Interviewer: The target is an NlpC/P60 domain-containing protein from Sphingomonadaceae: MSNIVERARAMIGVPFRLHGRSGSGLDCVGLAAVALGRDGASDVPCAYGLRSGDVARAEGWLRAAGLRPVTVARPGDLALVRPGPLQLHLMIGTGTGFVHAHAGLGRVVEMPGVSPWPVLGWWRA

The starting design is a 93-residue minibinder: MRRFRLHLYEDYGLSEEAARRILSMSPEEYVREREELGLDILSAEEYRRARREAREYLRERGKDPDDYLVVPAGEGESEDEVVMHIIKLKKRR

Predicted starting complex, target first:
Amino acid sequence: MSNIVERARAMIGVPFRLHGRSGSGLDCVGLAAVALGRDGASDVPCAYGLRSGDVARAEGWLRAAGLRPVTVARPGDLALVRPGPLQLHLMIGTGTGFVHAHAGLGRVVEMPGVSPWPVLGWWRA
Amino acid sequence: MRRFRLHLYEDYGLSEEAARRILSMSPEEYVREREELGLDILSAEEYRRARREAREYLRERGKDPDDYLVVPAGEGESEDEVVMHIIKLKKRR
Repeated sequence: MSNIVERARAMIGVPFRLHGRSGSGLDCVGLAAVALGRDGASDVPCAYGLRSGDVARAEGWLRAAGLRPVTVARPGDLALVRPGPLQLHLMIGTGTGFVHAHAGLGRVVEMPGVSPWPVLGWWRA
Repeated sequence: MRRFRLHLYEDYGLSEEAARRILSMSPEEYVREREELGLDILSAEEYRRARREAREYLRERGKDPDDYLVVPAGEGESEDEVVMHIIKLKKRR
């Protein structure tokens, strides 16, 4: 386990902001970048967000960030999940749950337990 | 008419400030705020229905619905389903 979980947990309580990339506001991509130590200035296109459901684009971002797909999750891995047919979401697995930017709650939270959404894949730094 | 998949969380650790902000909104205000953020999660009518369903779900399990916050958390296995998180509020005493 790297510092990824620690960095993610440090963001709990940060307001949700679509396209947010800082400690004053984050979306799921911004949270992932901060957890990975990338300060939100990554090569990922700003327009990716939570829209379209484009798995290839999301996987492209994950590869550009230096992550590799894995089959058995460990704390610090990112879960690419599908909350709906046209929606993708990124969460940081903690071993007991997920840290993620929860749009419904309006902030970064740690959600306990198993993912309520289909997990398309796990990605490791 | 979409269905709701309810996920109950008793140990979520949500701050009282975050919960109170959402509880202070009508369903219409909540939905409008999310739409202004570019998020089209569910309609106010759907949110009202989901809240009624969550309250019944809680009562059936011997729980006081006023101890819980209900929020949308995306779609489920299909476009016909919305995942709802039912989150225990911290008690004041």

Where do they meet?

Designer: The binder covers a target hairpin running from H102 to P112, with A103, G104 and L105 at its turn, and reaches nearby loops bearing F16, P83, P116 and W117. Every structure and outcome here is computed, with no affinity measurements behind it. Mutations are always in the binder, and each round is compared with the reference, the best design so far.

Interviewer: Round one makes Y30->S, P72->T and I87->L. What happens?

Designer: Y30 hydrogen-bonds to the backbone of target G104, P72 grazes target H102 and G104, and I87 rests on target L105. The trio is predicted to diminish binding sharply. No reliable pose emerges, but serine is probably too short to keep tyrosine's bond.

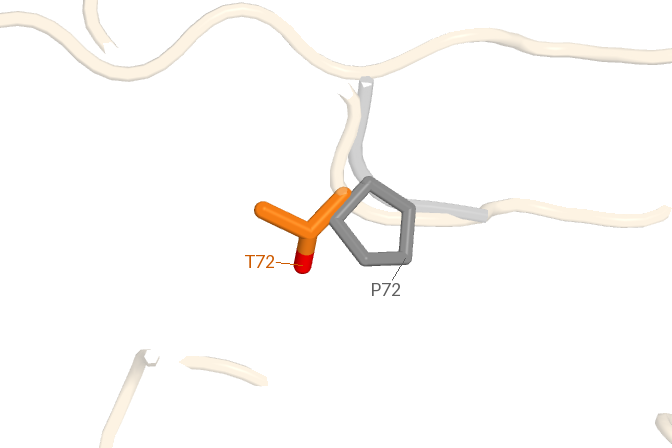
P72->T, with no target residue near enough to draw; close-ups show old side chains gray, new ones orange and target residues blue. Only one of the repeated predictions is pictured each time, with dashes for its possible hydrogen bonds; the text goes by what most predictions agree on, which may be fewer bonds.

Interviewer: What about Y9->H, R34->K and L39->I?

Designer: Y9 lies against target M111 and P112, R34 bonds to the backbone of target A103, and L39 meets target F16 and A103. Predicted binding diminishes. The modelled complex is too uncertain to show why.

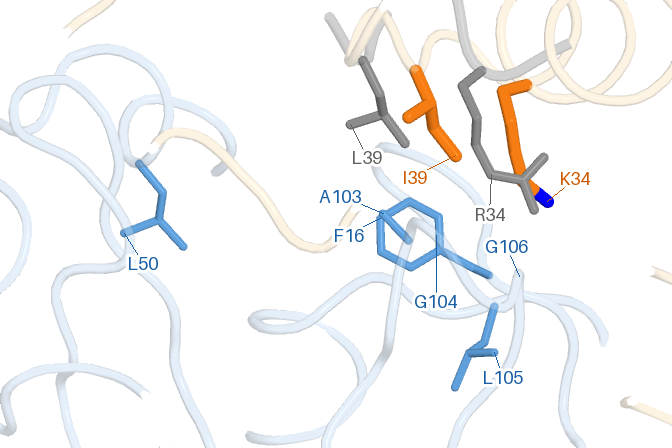
L39->I and R34->K beside target F16, A103 and G104.

Interviewer: And A18->S, V71->M and P72->D?

Designer: A18 touches target R107, V71 sits against target G104 and L105, and P72 skims the same hairpin. This set is predicted to diminish binding greatly. There is no trustworthy pose, though extra length or charge may fit poorly beside the turn.

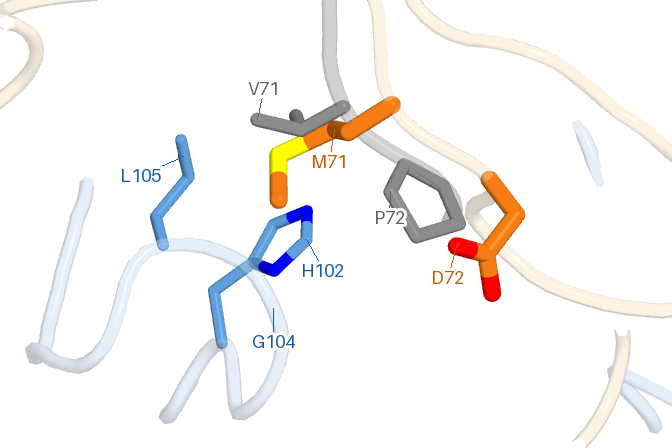
V71->M and P72->D near target H102, G104 and L105.

Interviewer: Round four brings Y12->A, E75->D and H85->S.

Designer: Y12 covers target L105, V109, M111 and P112. E75 shares a backbone bond with target P83, while H85 bonds to target H102 and leans on W117. Binding is predicted to diminish. The pose is unresolved, but removing two rings plausibly costs packing.

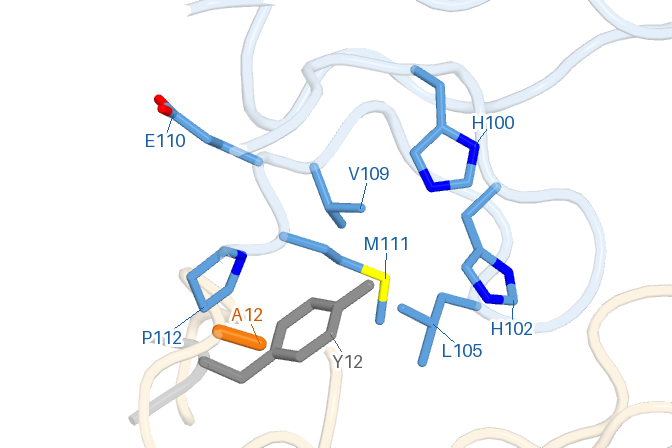
Y12->A facing target L105, V109, M111 and P112.

Interviewer: How do Y12->F and L37->I fare?

Designer: Y12 occupies that hydrophobic patch, and L37 only brushes target L18. The pair is predicted to boost binding greatly and becomes the reference. F12 keeps all four partners, and I37 settles against target F16. Shedding a hydroxyl may make the ring easier to bury while isoleucine adds nonpolar contact, but their contributions cannot be separated.

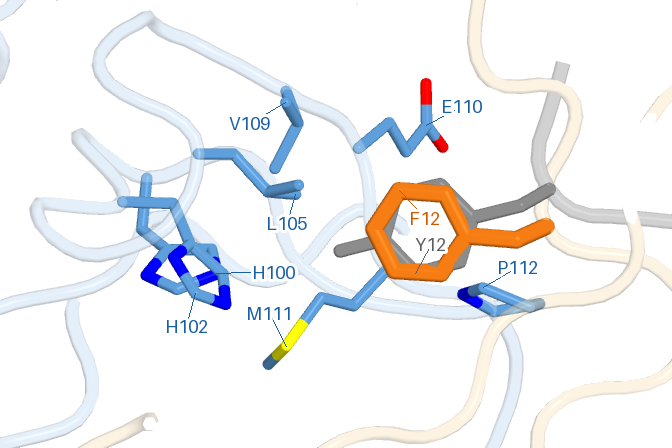
Y12->F among target L105, V109, M111 and P112.

Interviewer: From there, what do R34->W, E36->K and L39->V do?

Designer: In this reference R34 only grazes target A103 and G104, E36 has no stable partner, and L39 meets target F16 and A103. Together the mutations are predicted to boost binding, so all three carry forward. W34 bonds to the backbones of target A103 and G104 and lies across G104 to G106. V39 keeps leucine's partners, K36 stays free, and binder I37 gains contact with target R17 and a backbone bond to target L18. Tryptophan may suit the turn because it combines a flat face with a hydrogen-bond donor.

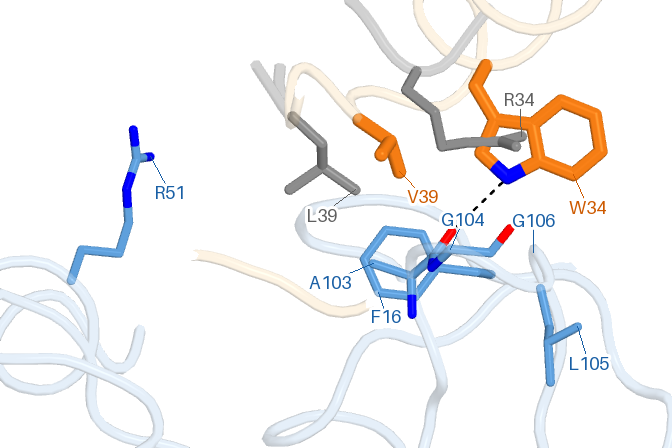
R34->W and L39->V with target F16 and A103 through G106.

Interviewer: Round seven makes L6->F, Y9->F and E75->Q.

Designer: L6 has no lasting target contact, Y9 rests on target P112, and E75 skims target P83, G84 and Q87. Predicted binding diminishes steeply. F6 stays uninvolved, F9 adds target M111, and Q75 still only skims the loop, so the contacts don't explain the loss.

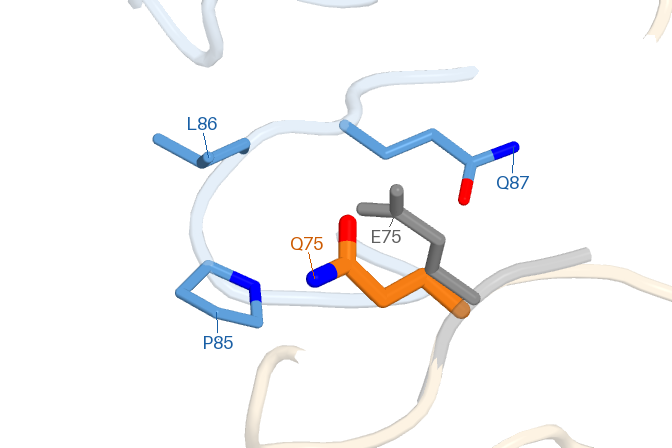
E75->Q near target P85, L86 and Q87.

Interviewer: What comes of L14->F, E17->D and I37->M?

Designer: L14 touches target L105, E17 forms a salt bridge with target R107, and I37 engages target F16, R17 and L18. These are predicted to diminish binding. F14 adds target R107 and V109, but D17 loses the bridge and M37 keeps only its backbone bond. Aspartate may be too short, and flexible methionine may fit less snugly than isoleucine.

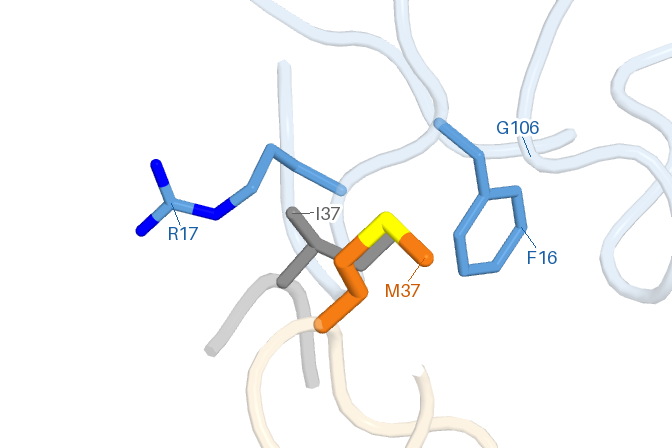
I37->M beside target F16, R17 and G106.

Interviewer: And R21->H with G38->L?

Designer: R21 has no steady partner, and G38 lightly touches target L18. The pair is predicted to diminish binding substantially. H21 grazes target R107, L38 finds no partner, and binder I37 loses its hold on target R17 and L18. Binder W34 also leaves target L105, suggesting that this combination shifts the second helix.

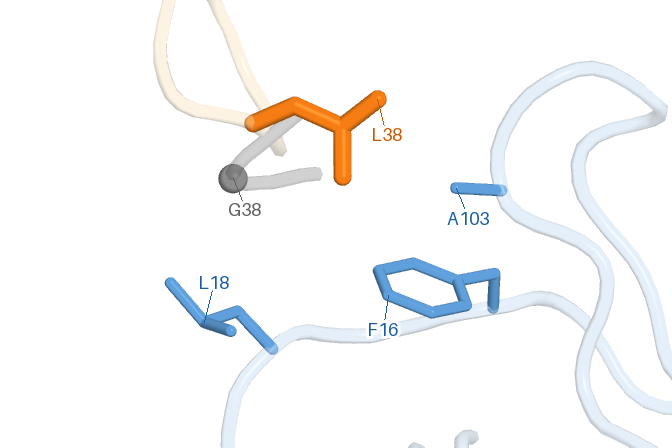
G38->L near target F16, L18 and A103.

Interviewer: Round ten combines D11->A, I22->K and I41->H.

Designer: I22 presses on target L105, while D11 brushes target P112 and I41 brushes target A103 and G104. Modelled binding diminishes sharply. A11 and K22 keep those contacts and H41 has none. Binder Y30 loses its bond to target G104, and binder E17 its salt bridge. A charge beside the target's greasy L105 is one plausible cost.

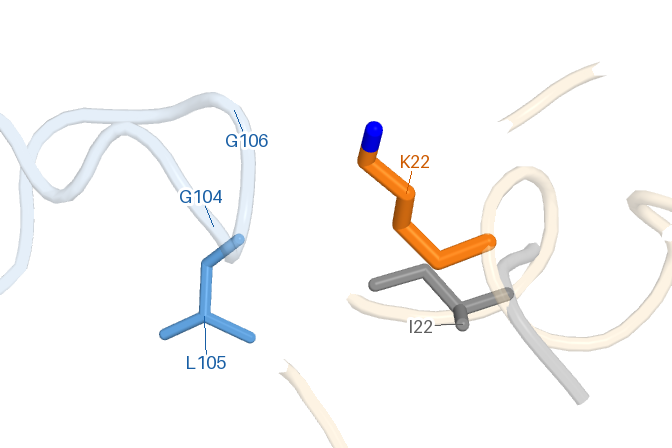
I22->K beside target G104, L105 and G106.

Interviewer: What about E17->Q, A73->Q and G76->W?

Designer: E17 pairs with target R107, A73 touches target W117, and G76 skims target P83 to P85. The set is predicted to diminish binding. Q73 bonds to target H102 and W117, and W76 spreads over target P83, G84 and Q87. However, neutral Q17 loses the bridge, and binder L14, A18 and W34 each lose hairpin packing, which may outweigh those gains.

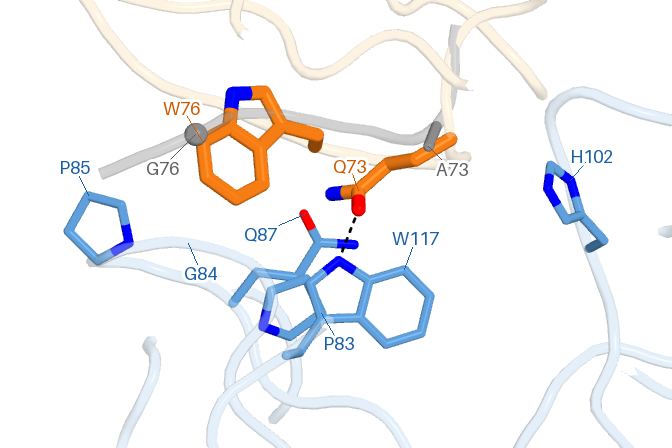
G76->W and A73->Q near target P83, Q87, H102 and W117, with the old binder overlaid on the new pose.

Interviewer: How about F12->T, G74->S and E75->L?

Designer: F12 fills the hydrophobic patch, G74 has no stable contact, and E75 grazes the target's P83 loop. Binding is expected to diminish. T12 retains only target M111, while S74 and L75 make glancing contacts. Threonine is probably too small to span the patch.

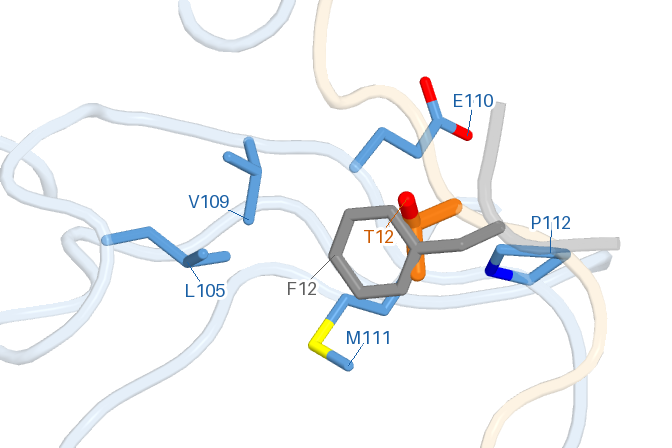
F12->T facing target L105, V109, M111 and P112.

Interviewer: Round thirteen makes H7->S, F12->Y and I37->N.

Designer: H7 rests on target P116, F12 on its patch, and I37 on target F16 and R17, with a bond to target L18. They are predicted to diminish binding greatly once mutated. Y12 keeps the patch, but S7 and N37 scarcely reach their partners. Lost packing and the restored hydroxyl could both contribute.

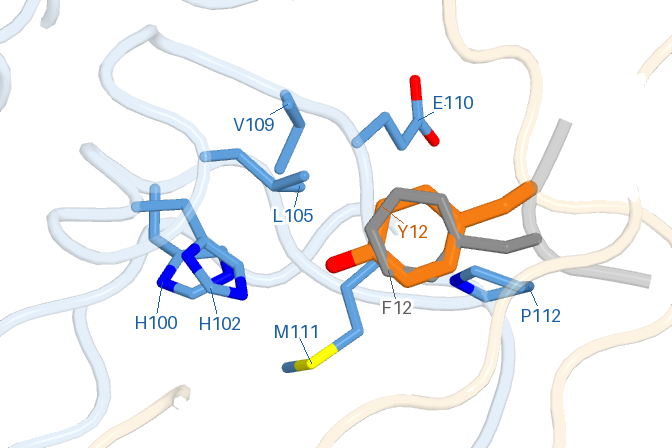
F12->Y among target L105, V109, M111 and P112.

Interviewer: And I37->Q, V71->I and S78->R?

Designer: I37 holds target F16 to L18, V71 touches target L105, and S78 brushes target P85. Predicted binding diminishes by a wide margin. I71 adds target G104, but R78 has no partner, Q37 keeps only faint contacts, and binder W34 loses both backbone bonds. A polar residue at 37 may unseat the helix that carries W34.

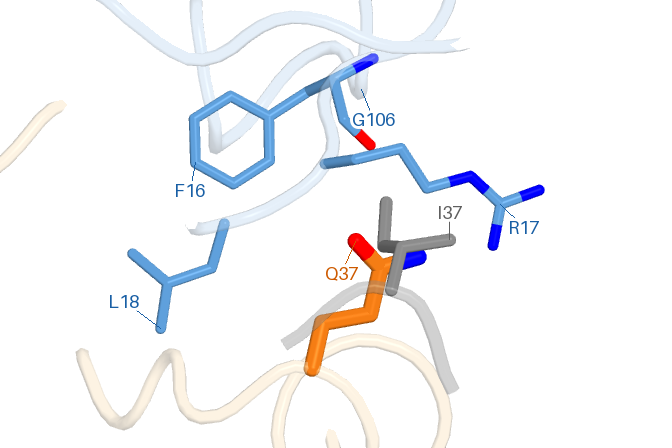
I37->Q beside target F16, R17 and L18.

Interviewer: What follows from I22->L, V83->I and H85->L?

Designer: I22 meets target L105, V83 grazes target W117, and H85 bonds to target H102. This round is predicted to diminish binding heavily. L22 keeps its partner and I83 reaches target P116, but leucine's side chain at 85 cannot hydrogen-bond, and binder W34 loses its bonds too. The added packing apparently cannot replace them.

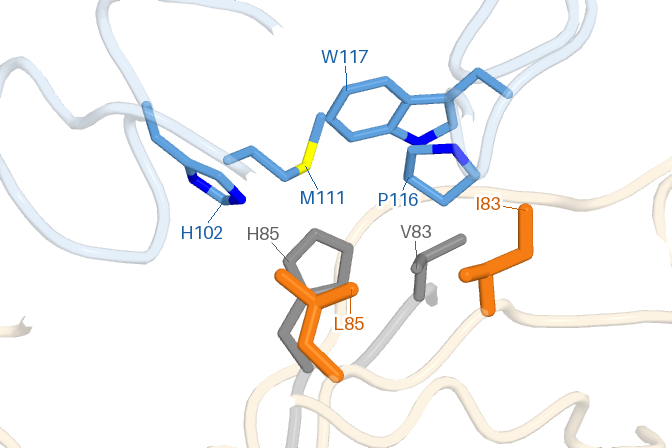
H85->L and V83->I near target H102, P116 and W117.

Interviewer: Round sixteen brings E16->V, G38->L and L42->P.

Designer: Binder E16 and L42 have no steady target contacts, and G38 brushes target L18. The combination is predicted to boost binding and becomes the reference. L38 rests on target A103, while V16 and P42 stay off the interface. Binder V39 reaches target R51 and binder A73 regains a backbone bond to target W117, although binder E17's salt bridge and some W34 packing disappear. G38->L also appears in the losing ninth round, so context seems to matter. Perhaps proline reshapes the loop so that leucine can reach the target.

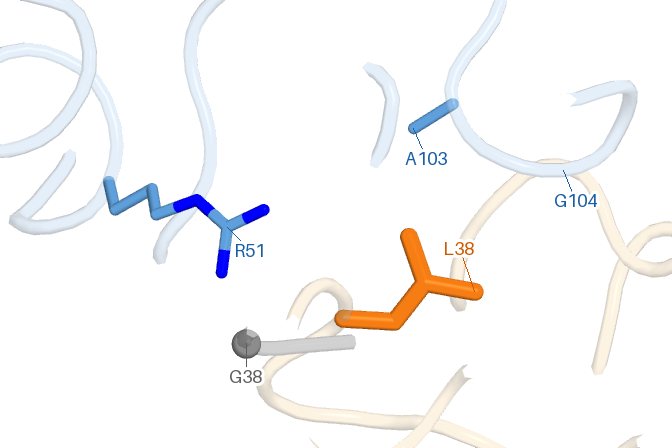
G38->L near target R51, A103 and G104, with the old binder overlaid on the new pose.

Interviewer: On that reference, what do H7->M and A73->I do?

Designer: H7 sits on target P116, and A73's backbone bonds to target W117. Computed binding diminishes sharply. M7 moves to target P83 and G84, I73 loses the bond, and binder Y9 and F12 leave target P112. The binder's sheet seems to slide, possibly to accommodate the bulkier isoleucine.

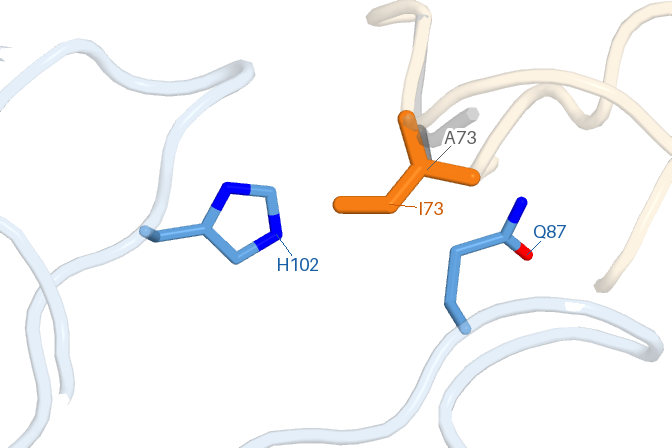
A73->I near target Q87 and H102, with the old binder overlaid on the new pose.

Interviewer: And S78->F with H85->L?

Designer: S78 grazes target P85, while H85 bonds to target H102 and lies against P116 and W117. The pair is predicted to diminish binding greatly. F78 finds no partner, and L85 touches target H102 and P116 without a hydrogen bond. That again suggests histidine's polar ring matters.

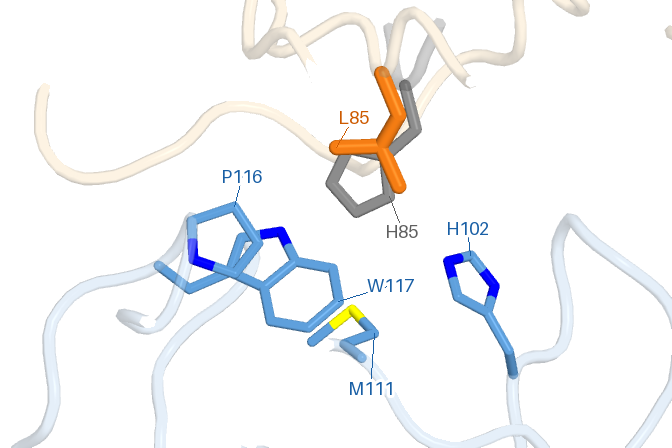
H85->L among target H102, M111, P116 and W117.

Interviewer: What about D11->W, L38->E and H85->T?

Designer: D11 brushes target P112, L38 rests on target A103, and H85 engages target H102, P116 and W117. Binding is predicted to diminish steeply. No dependable pose results, so I can only infer that a charge at 38 or the missing ring at 85 may hurt.

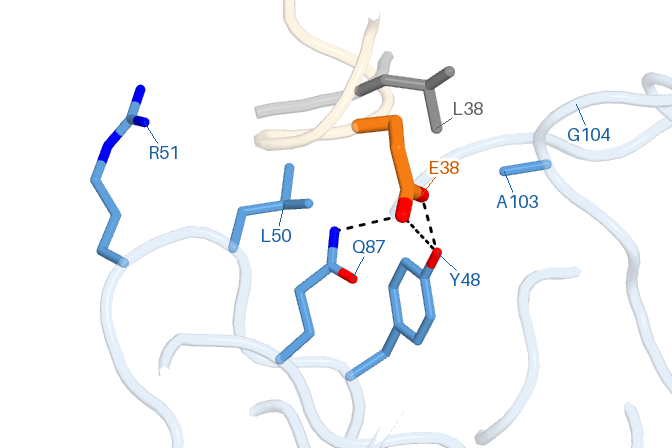
L38->E near target R51, A103 and G104.

Interviewer: Which design comes out best overall?

Designer: The one from round sixteen, which has a confidently modelled interface and is predicted to bind far better than the start. It carries Y12->F, E16->V, R34->W, E36->K, L37->I, G38->L, L39->V and L42->P: MRRFRLHLYEDFGLSVEAARRILSMSPEEYVREWEKILVDIPSAEEYRRARREAREYLRERGKDPDDYLVVPAGEGESEDEVVMHIIKLKKRR

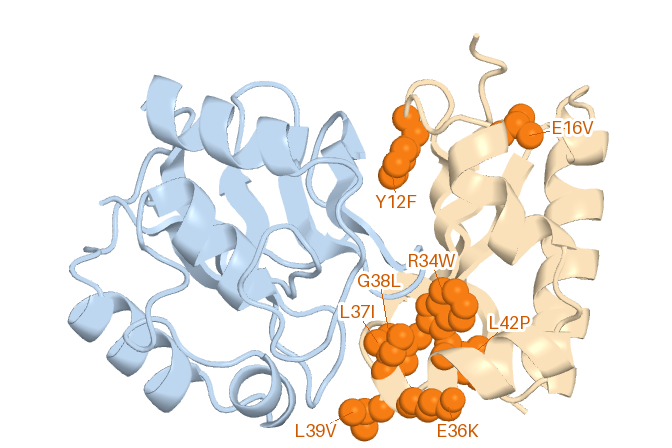
The final complex, with the target pale blue, the binder pale orange and side chains that differ from the start as orange spheres.

Interviewer: So what does this target want from a binder?

Designer: Every round changes several residues, so single-position preferences are inferences. The predictions favor hydrophobic cover for target L105 from binder F12, L14, I22, V71 and I87, with phenylalanine at 12 also spanning target V109, M111 and P112. They favor aromatic hydrogen-bond donors, binder Y30 and W34, at the backbone of the target's turn, and histidine at 85 opposite target H102. Branched nonpolar residues suit binder positions 37 to 39, especially isoleucine against target F16, though leucine at 38 succeeds only alongside V16 and P42. Binder H7 and a small A73 suit target P116 and W117.

The predictions disfavor shrinking the rings at binder positions 12 and 30, replacing H85, and placing polar or charged side chains at 22, 37 or 38. Extra contacts around the rim are not expected to help when they loosen the hold on the hairpin.